Biochemist: The target is an anti-anti-sigma factor from Paenibacillus: MSSIMYDPQGNGKGIPIHYHSRPVGAYLYILLTGKLTYGYESRAKEGLRRAVRPAEGYMIDLSGLALIDSTGLGVLVHFVQTYCKDCRGVAVIVQDELMKELLAIAKLELLMPICESVQEAVQRLDEIGKGLEEGREE

The starting design is a 71-residue minibinder: MSERQKEFVEFVHDLVSIDQYYREKGKPVPLVFFGMSDKDLLDFLKELLKDGELDDDVREKIERAIKILEQ

Predicted starting complex, target first:
């Protein structure tokens, strides 16, 4: 059996990925723990699929992640494509300064606001919704 | 999604595909480790195009990513 543990340039081992979701007002909060990296893409997508419920917007909390790479960025982008076609948006919650800097360099804010708390994420999603109502009616 | 957002989504998926290609060859590239500036990434992708053994679909993804970075 070949496995992700035999990756000469990667992590070599995985931490179990755990997902917890709960409603917060009109939004769904999802906490990710573990790694969001090469070798974990399918598990991450499946875990998110099982955590998702219909909501006006989503908050993905990365504060429990040990590590993220470009594969992880792809998982976050895929989430928006798959579950937020008609929603207000998806906010990311992160406090680690290095992780915030990496996400900013990757320009994730083009697609998802980067926030430090649930309260900030709610505020940012509310602001996006107000902008949609005021400026871009269907 | 806006056109700019759709372009960003395509760009991210292209980078992930390029990374997977090189990992399967045992030659991981810095693209896996985001933190590269646009300039460094552009220079790196252009260097990858000099590889005469690229699969056609990987070459296309690299070219597409370069186009987006040069806009």
């Amino acid at each position: 059996m070949s496995s992700i543990m035999y990756d000469p340039q990667g992590n070599g081992k995985g931490i179990p990925i755990h997902y917890h979701s709960r409603p917060v007002g009109a939004y769904l909060y999802i906490l990710l723990t573990g790694k969001l990296t090469y070798g974990y893409e399918s598990r991450a997508k499946e875990g998110l699929r099982r955590a998702v419920r219909p909501a006006e917007g989503y908050m993905i909390d990365l504060s429990g992640l040990a590590l993220i790479d470009s594969t992880g960025l792809g998982v976050l982008v895929h989430f928006v494509q798959t579950y937020c076609k008609d929603c207000r948006g998806v906010a990311v919650i992160v406090q680690d300064e290095l992780m915030k800097e990496l996400l900013a360099i990757a320009k994730l804010e083009l697609l998802m606001p980067i926030c430090e708390s649930v309260q900030e994420a709610v505020q940012r999603l509310d602001e996006i919704g107000k902008g949609l109502e005021e400026g871009r009616e269907e | 999604m806006s056109e700019r957002q759709k372009e960003f989504v395509e760009f991210v998926h292209d980078l992930v595909s390029i990374d997977q290609y090189y990992r399967e060859k045992g030659k991981p590239v810095p693209l896996v480790f985001f933190g590269m500036s646009d300039k460094d990434l552009l220079d790196f992708l252009k260097e990858l195009l000099k590889d005469g053994e690229l699969d056609d679909d990987v070459r296309e993804k690299i070219e597409r990513a370069i186009k987006i970075l040069e806009q």

How does it sit?

Structural biologist: The structures and binding outcomes here are all computed, not measured. The binder's first helix lays Phe8, Val9 and Val12 against a hydrophobic patch including target Leu73, Val77 and Leu111. Binder Phe34 reaches from a loop toward target Leu102, while binder Arg23 and Asp38 form salt bridges with target Asp69 and Lys107. This is our baseline.

Biochemist: Binder Arg4 rests on target Leu110, and Arg23 meets target Tyr38 and Asp69. Do the swaps Arg4Leu and Arg23Asp strengthen binding?

Structural biologist: No, predicted binding gets much weaker. No reliable pose emerges. Asp23 may repel target Asp69, though either swap could be responsible.

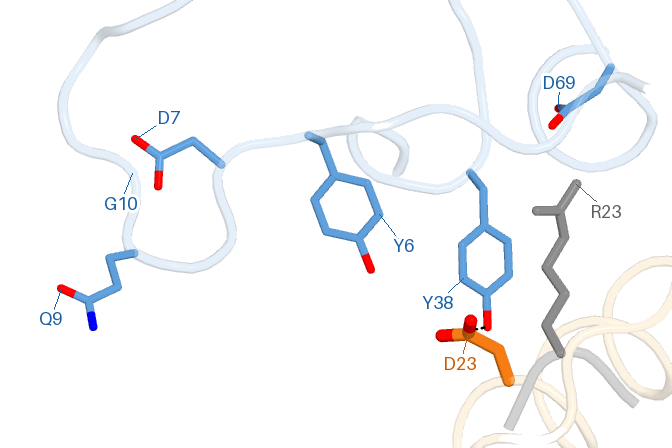
Arg23Asp, with the old side chain gray, the new one orange, and target residues, including Tyr38 and Asp69, blue. Here and below, any dashes link polar atoms that lie close in one sampled model; the text counts only contacts that most of the models share.

Biochemist: Binder Asp19 grazes target Ser70 and Thr71, and Gln20 hydrogen-bonds to target Glu41. With Asp19Tyr and Gln20Glu, is the binder stronger or weaker?

Structural biologist: Much weaker, by prediction, and its placement is uncertain. An acid facing target Glu41 could be unfavorable, as could tyrosine's bulk.

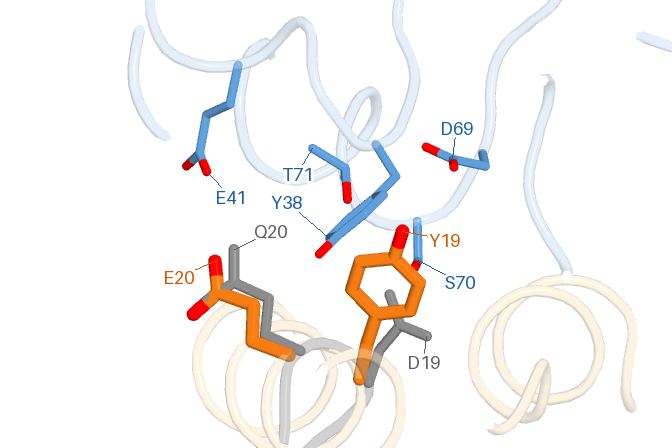
Gln20Glu and Asp19Tyr, laid onto the earlier pose, near target Glu41, Ser70 and Thr71.

Biochemist: Categorise Gln20Lys, again facing target Glu41, with Ile68Lys, at a position in the binder's third helix without steady target contact.

Structural biologist: Predicted to be strongly affinity-enhancing, so both swaps enter the baseline. Lys20 forms a salt bridge with target Glu41, while Lys68 stays off the interface. Charge pairing is the likely reason, although that swap isn't isolated.

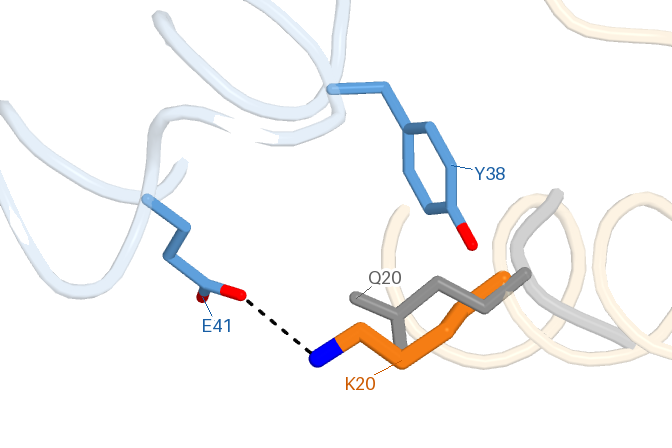
Gln20Lys beside target Tyr38 and Glu41.

Biochemist: Binder Val12 sits against target Leu73 and Val77, and loop residue Met36 brushes target Ile105. Do Val12Pro and Met36Leu strengthen binding?

Structural biologist: No, modelled binding falls sharply, with no dependable pose. Proline lacks a backbone amide hydrogen and may disrupt the first helix.

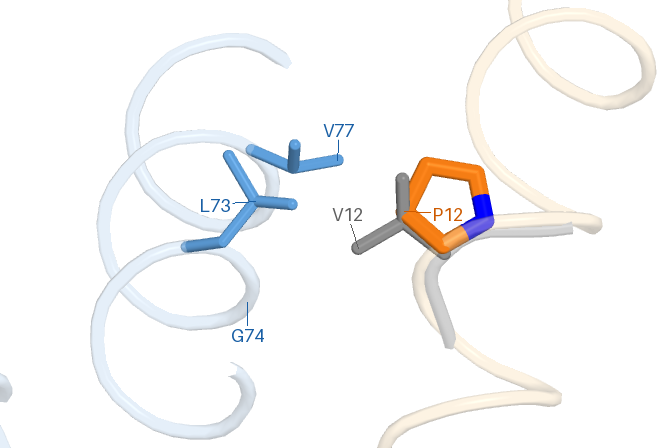
Val12Pro, laid onto the earlier pose, near target Leu73, Gly74 and Val77.

Biochemist: Binder Arg4 lies on target Leu110, and Val16 on target Thr71. Stronger or weaker with Arg4Glu and Val16Ile?

Structural biologist: Far weaker in the prediction, and the binder cannot be placed with confidence. Isoleucine might crowd target Thr71, or the charge reversal might matter.

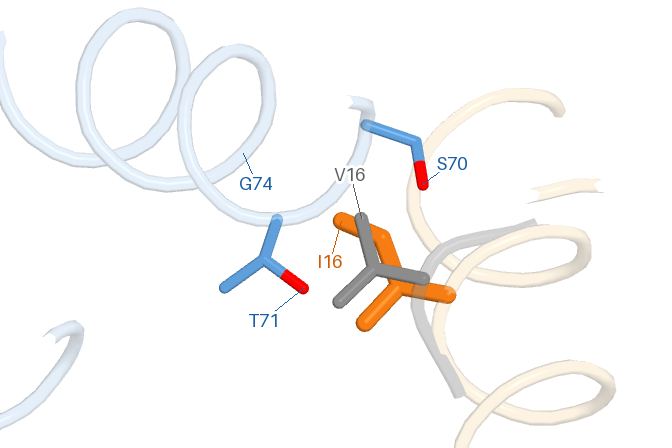
Val16Ile near target Ser70, Thr71 and Gly74.

Biochemist: Binder Val9 contacts target Val77, Gln81 and Leu111, while Pro30 in the binder's loop has no steady partner. How would you categorise Val9His with Pro30Tyr?

Structural biologist: Strongly affinity-reducing, as computed, with the placement unresolved. Polar histidine may suit that largely hydrophobic site poorly, and losing proline could loosen the loop.

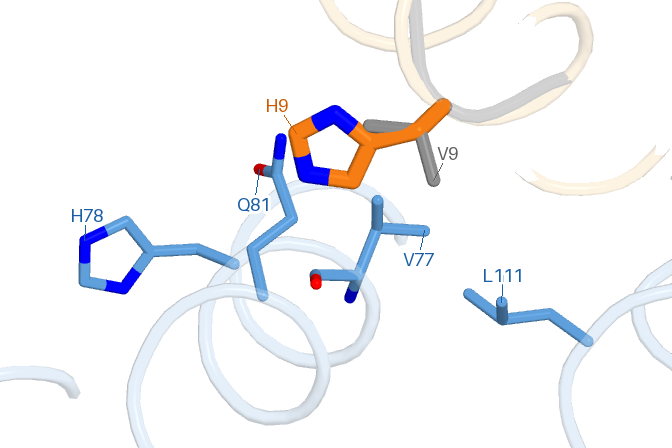
Val9His, laid onto the earlier pose, near target Val77, Gln81 and Leu111.

Biochemist: Returning to those contacts with target Leu110 and Val77, do Arg4Glu and Val9Ile strengthen binding?

Structural biologist: No, predicted binding stays about the same, and the baseline stands. Both positions keep their partners. Glu4 is tolerated here, which suggests Val16Ile was the trouble in the earlier pairing.

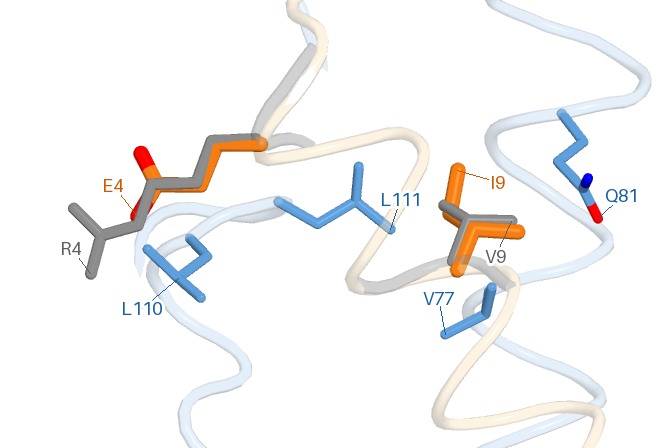
Val9Ile and Arg4Glu beside target Val77, Gln81, Leu110 and Leu111.

Biochemist: Binder Met1 touches target Leu111, and loop residue Gly35 skims target Leu102 and Ile105. Would Met1Phe with Gly35Leu make a stronger or weaker binder?

Structural biologist: Much weaker, in the model. Yet Phe1 reaches target Val80, Gln81 and Leu111, and Leu35 rests on target Leu102. The added contacts don't explain the loss; perhaps the loop needs glycine's flexibility.

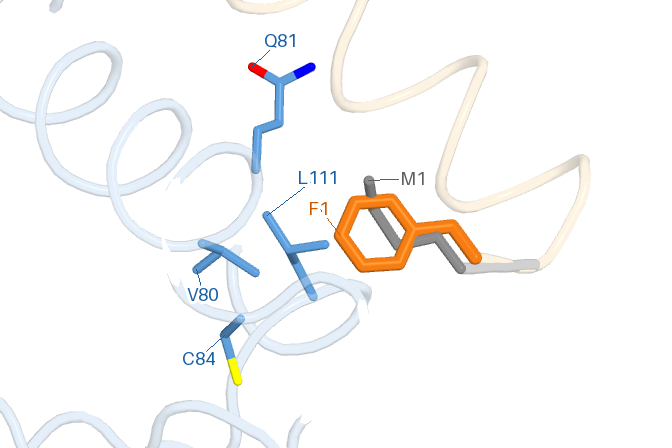
Met1Phe near target Val80, Gln81 and Leu111.

Biochemist: Binder His13 lies against target His78 and hydrogen-bonds to Gln81, while binder Arg23 pairs with target Asp69. Categorise His13Asp with Arg23Tyr.

Structural biologist: Expected to be heavily affinity-reducing. Asp13 only grazes target Gln81, and Tyr23 retains target Tyr38 but cannot form the salt bridge. Both losses plausibly contribute.

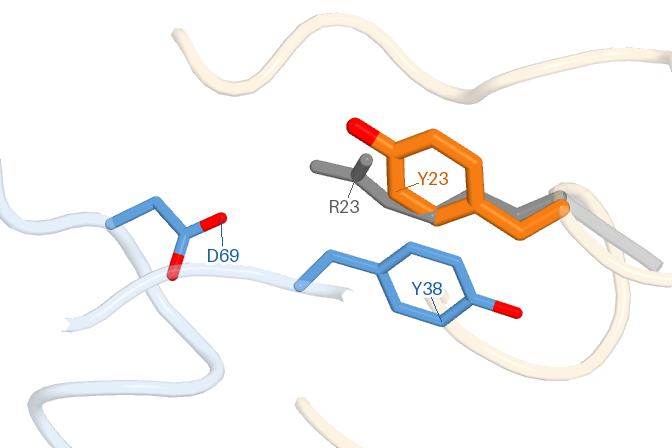
Arg23Tyr beside target Tyr38 and Asp69.

Biochemist: Do Val16Ser and Arg23Trp, where valine meets target Thr71 and arginine meets target Tyr38 and Asp69, strengthen binding?

Structural biologist: No, computed binding is far weaker. Ser16 makes only glancing contact with target Ser70 and Thr71, and Trp23 keeps just target Tyr38. Reduced packing and the missing charge could each matter.

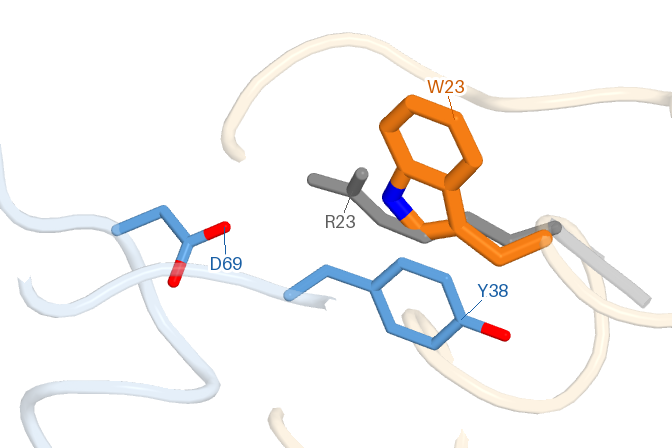
Arg23Trp beside target Tyr38 and Asp69.

Biochemist: Arg4Ile replaces the arginine on target Leu110, and Gly35Met the glycine near target Leu102 and Ile105. Is this design stronger or weaker?

Structural biologist: Predicted to be much weaker. Ile4 loses steady contact, and Met35 still only skims its neighbors. Again the loop may prefer glycine, though the swaps' effects can't be separated.

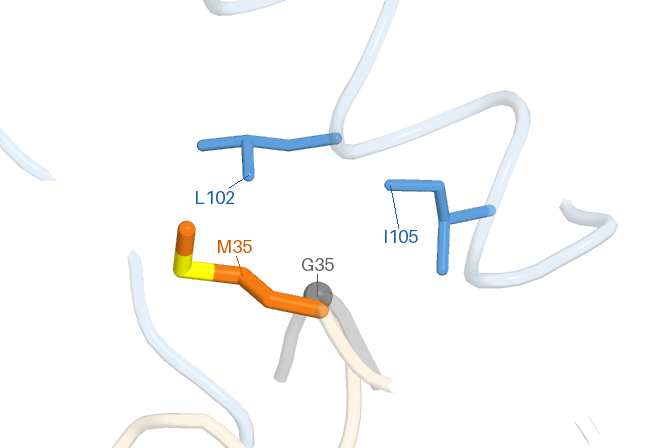
Gly35Met near target Leu102 and Ile105.

Biochemist: Binder Phe8 nestles among target Lys107, Leu108, Leu110 and Leu111, and loop residue Phe33 brushes target Ser70. Categorise Phe8Trp with Phe33Tyr.

Structural biologist: Affinity-reducing, by prediction. Trp8 adds target Leu73, Val77 and a hydrogen bond to the Ala106 backbone, while Tyr33 meets target Asp69. But binder Val9, His13 and Val16 lose contacts, so the larger ring may displace the helix.

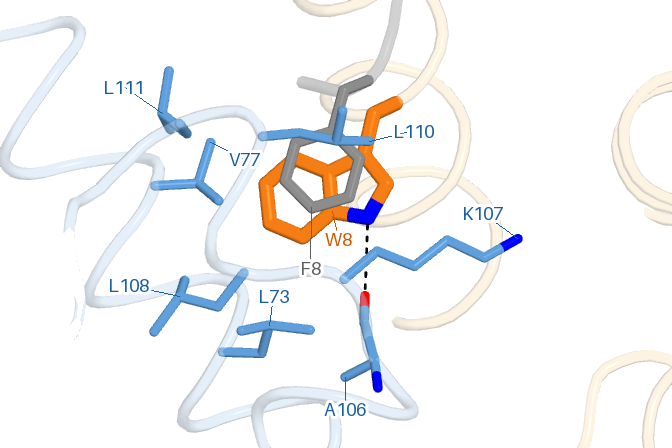
Phe8Trp among target Leu73, Val77, Ala106 and Leu111.

Biochemist: Binder Gln5 hydrogen-bonds to target Leu110's backbone and touches Leu111. Binder Phe34 contacts target Ile68, Asp69, Leu102 and Leu103. Do Gln5Ile and Phe34Met strengthen binding?

Structural biologist: No, modelled binding weakens greatly, leaving no trustworthy pose. Isoleucine's side chain cannot make that hydrogen bond, and flexible methionine may anchor the loop poorly.

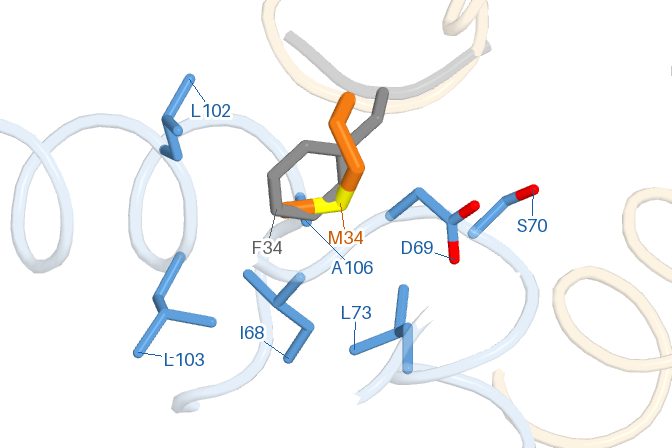
Phe34Met near target Ile68, Asp69, Leu102 and Leu103.

Biochemist: Phe34Pro replaces that same ring, and Leu15Ile changes a first-helix residue with no consistent target contact. Stronger or weaker?

Structural biologist: Stronger, as predicted affinity goes, and both swaps join the baseline. Pro34 sits against target Asp69, Leu73 and Leu102. Target Ser70, lightly touched by binder Ile15, gains packing from binder Val16, a hydrogen bond from Asp19 and a backbone-to-backbone hydrogen bond with Phe33. Proline may hold the loop in a favorable shape, though Ile15 could contribute.

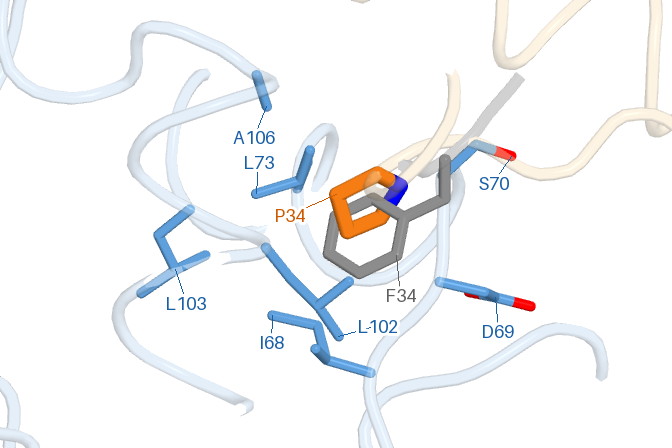
Phe34Pro near target Asp69, Ser70, Leu73 and Leu102.

Biochemist: Binder Asp19 now bonds to target Ser70, and Arg23 retains only target Tyr38. Categorise Asp19Asn with Arg23His.

Structural biologist: Strongly affinity-reducing in the model. Asn19 loses the hydrogen bond, His23 stays on target Tyr38, and binder Val16 leaves target Thr71. This stretch of helix may be seated less well.

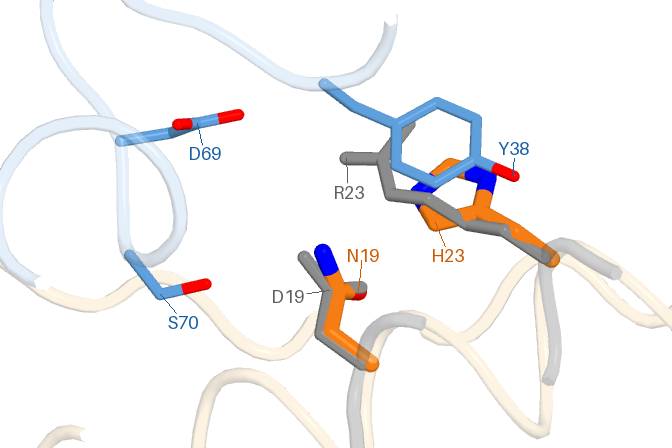
Arg23His and Asp19Asn near target Tyr38, Asp69 and Ser70.

Biochemist: Does Asp19Asn, at that same target Ser70 contact, strengthen binding alongside Leu31Tyr, at a binder loop position lacking a steady partner?

Structural biologist: No, predicted binding is much weaker. Asn19 keeps the hydrogen bond and Tyr31 finds no partner, but binder Lys20 loses its salt bridge with target Glu41, which may explain the drop.

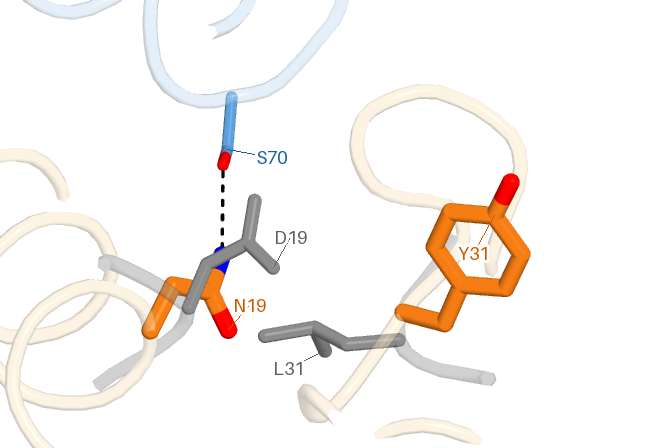
Asp19Asn and Leu31Tyr, with target Ser70.

Biochemist: Which design is best overall?

Structural biologist: The one carrying Leu15Ile, Gln20Lys, Phe34Pro and Ile68Lys, predicted to bind far better than the start: MSERQKEFVEFVHDIVSIDKYYREKGKPVPLVFPGMSDKDLLDFLKELLKDGELDDDVREKIERAIKKLEQ

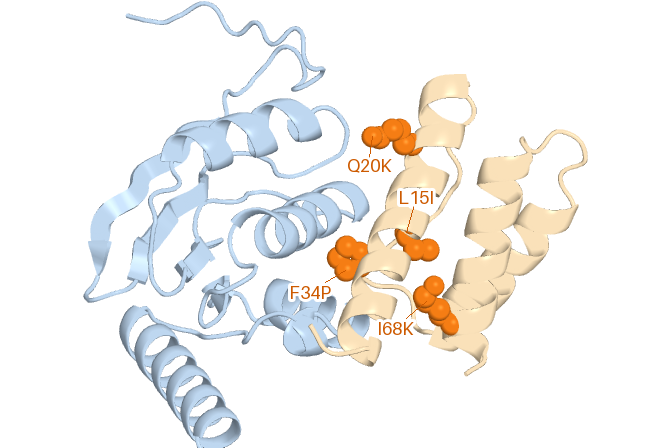
The final complex, with the target pale blue, the binder pale orange and side chains that differ from the start as orange spheres.

Biochemist: What does this target want from a binder?

Structural biologist: The predictions favor a hydrophobic helix face against target Leu73, Val77 and Leu111: phenylalanine at binder position 8, valine or isoleucine at 9, and valine at 12. Further along, binder Val16 fits target Ser70 and Thr71. Around these, binder Gln5, His13 and Asp19 supply hydrogen bonds, Arg23 covers target Tyr38, and binder Lys20 and Asp38 complement target Glu41 and Lys107. In the binder's loop, they favor Phe33, Pro34 and Gly35, with a backbone bond to target Ser70.

Since the swaps came in pairs, the cautions are inferences. The predictions disfavor acids at binder positions 13, 20 and 23, replacing Asp19 or Arg23, proline within the first helix, resizing Val16, and extra bulk at 8 or 35, even where it adds contacts.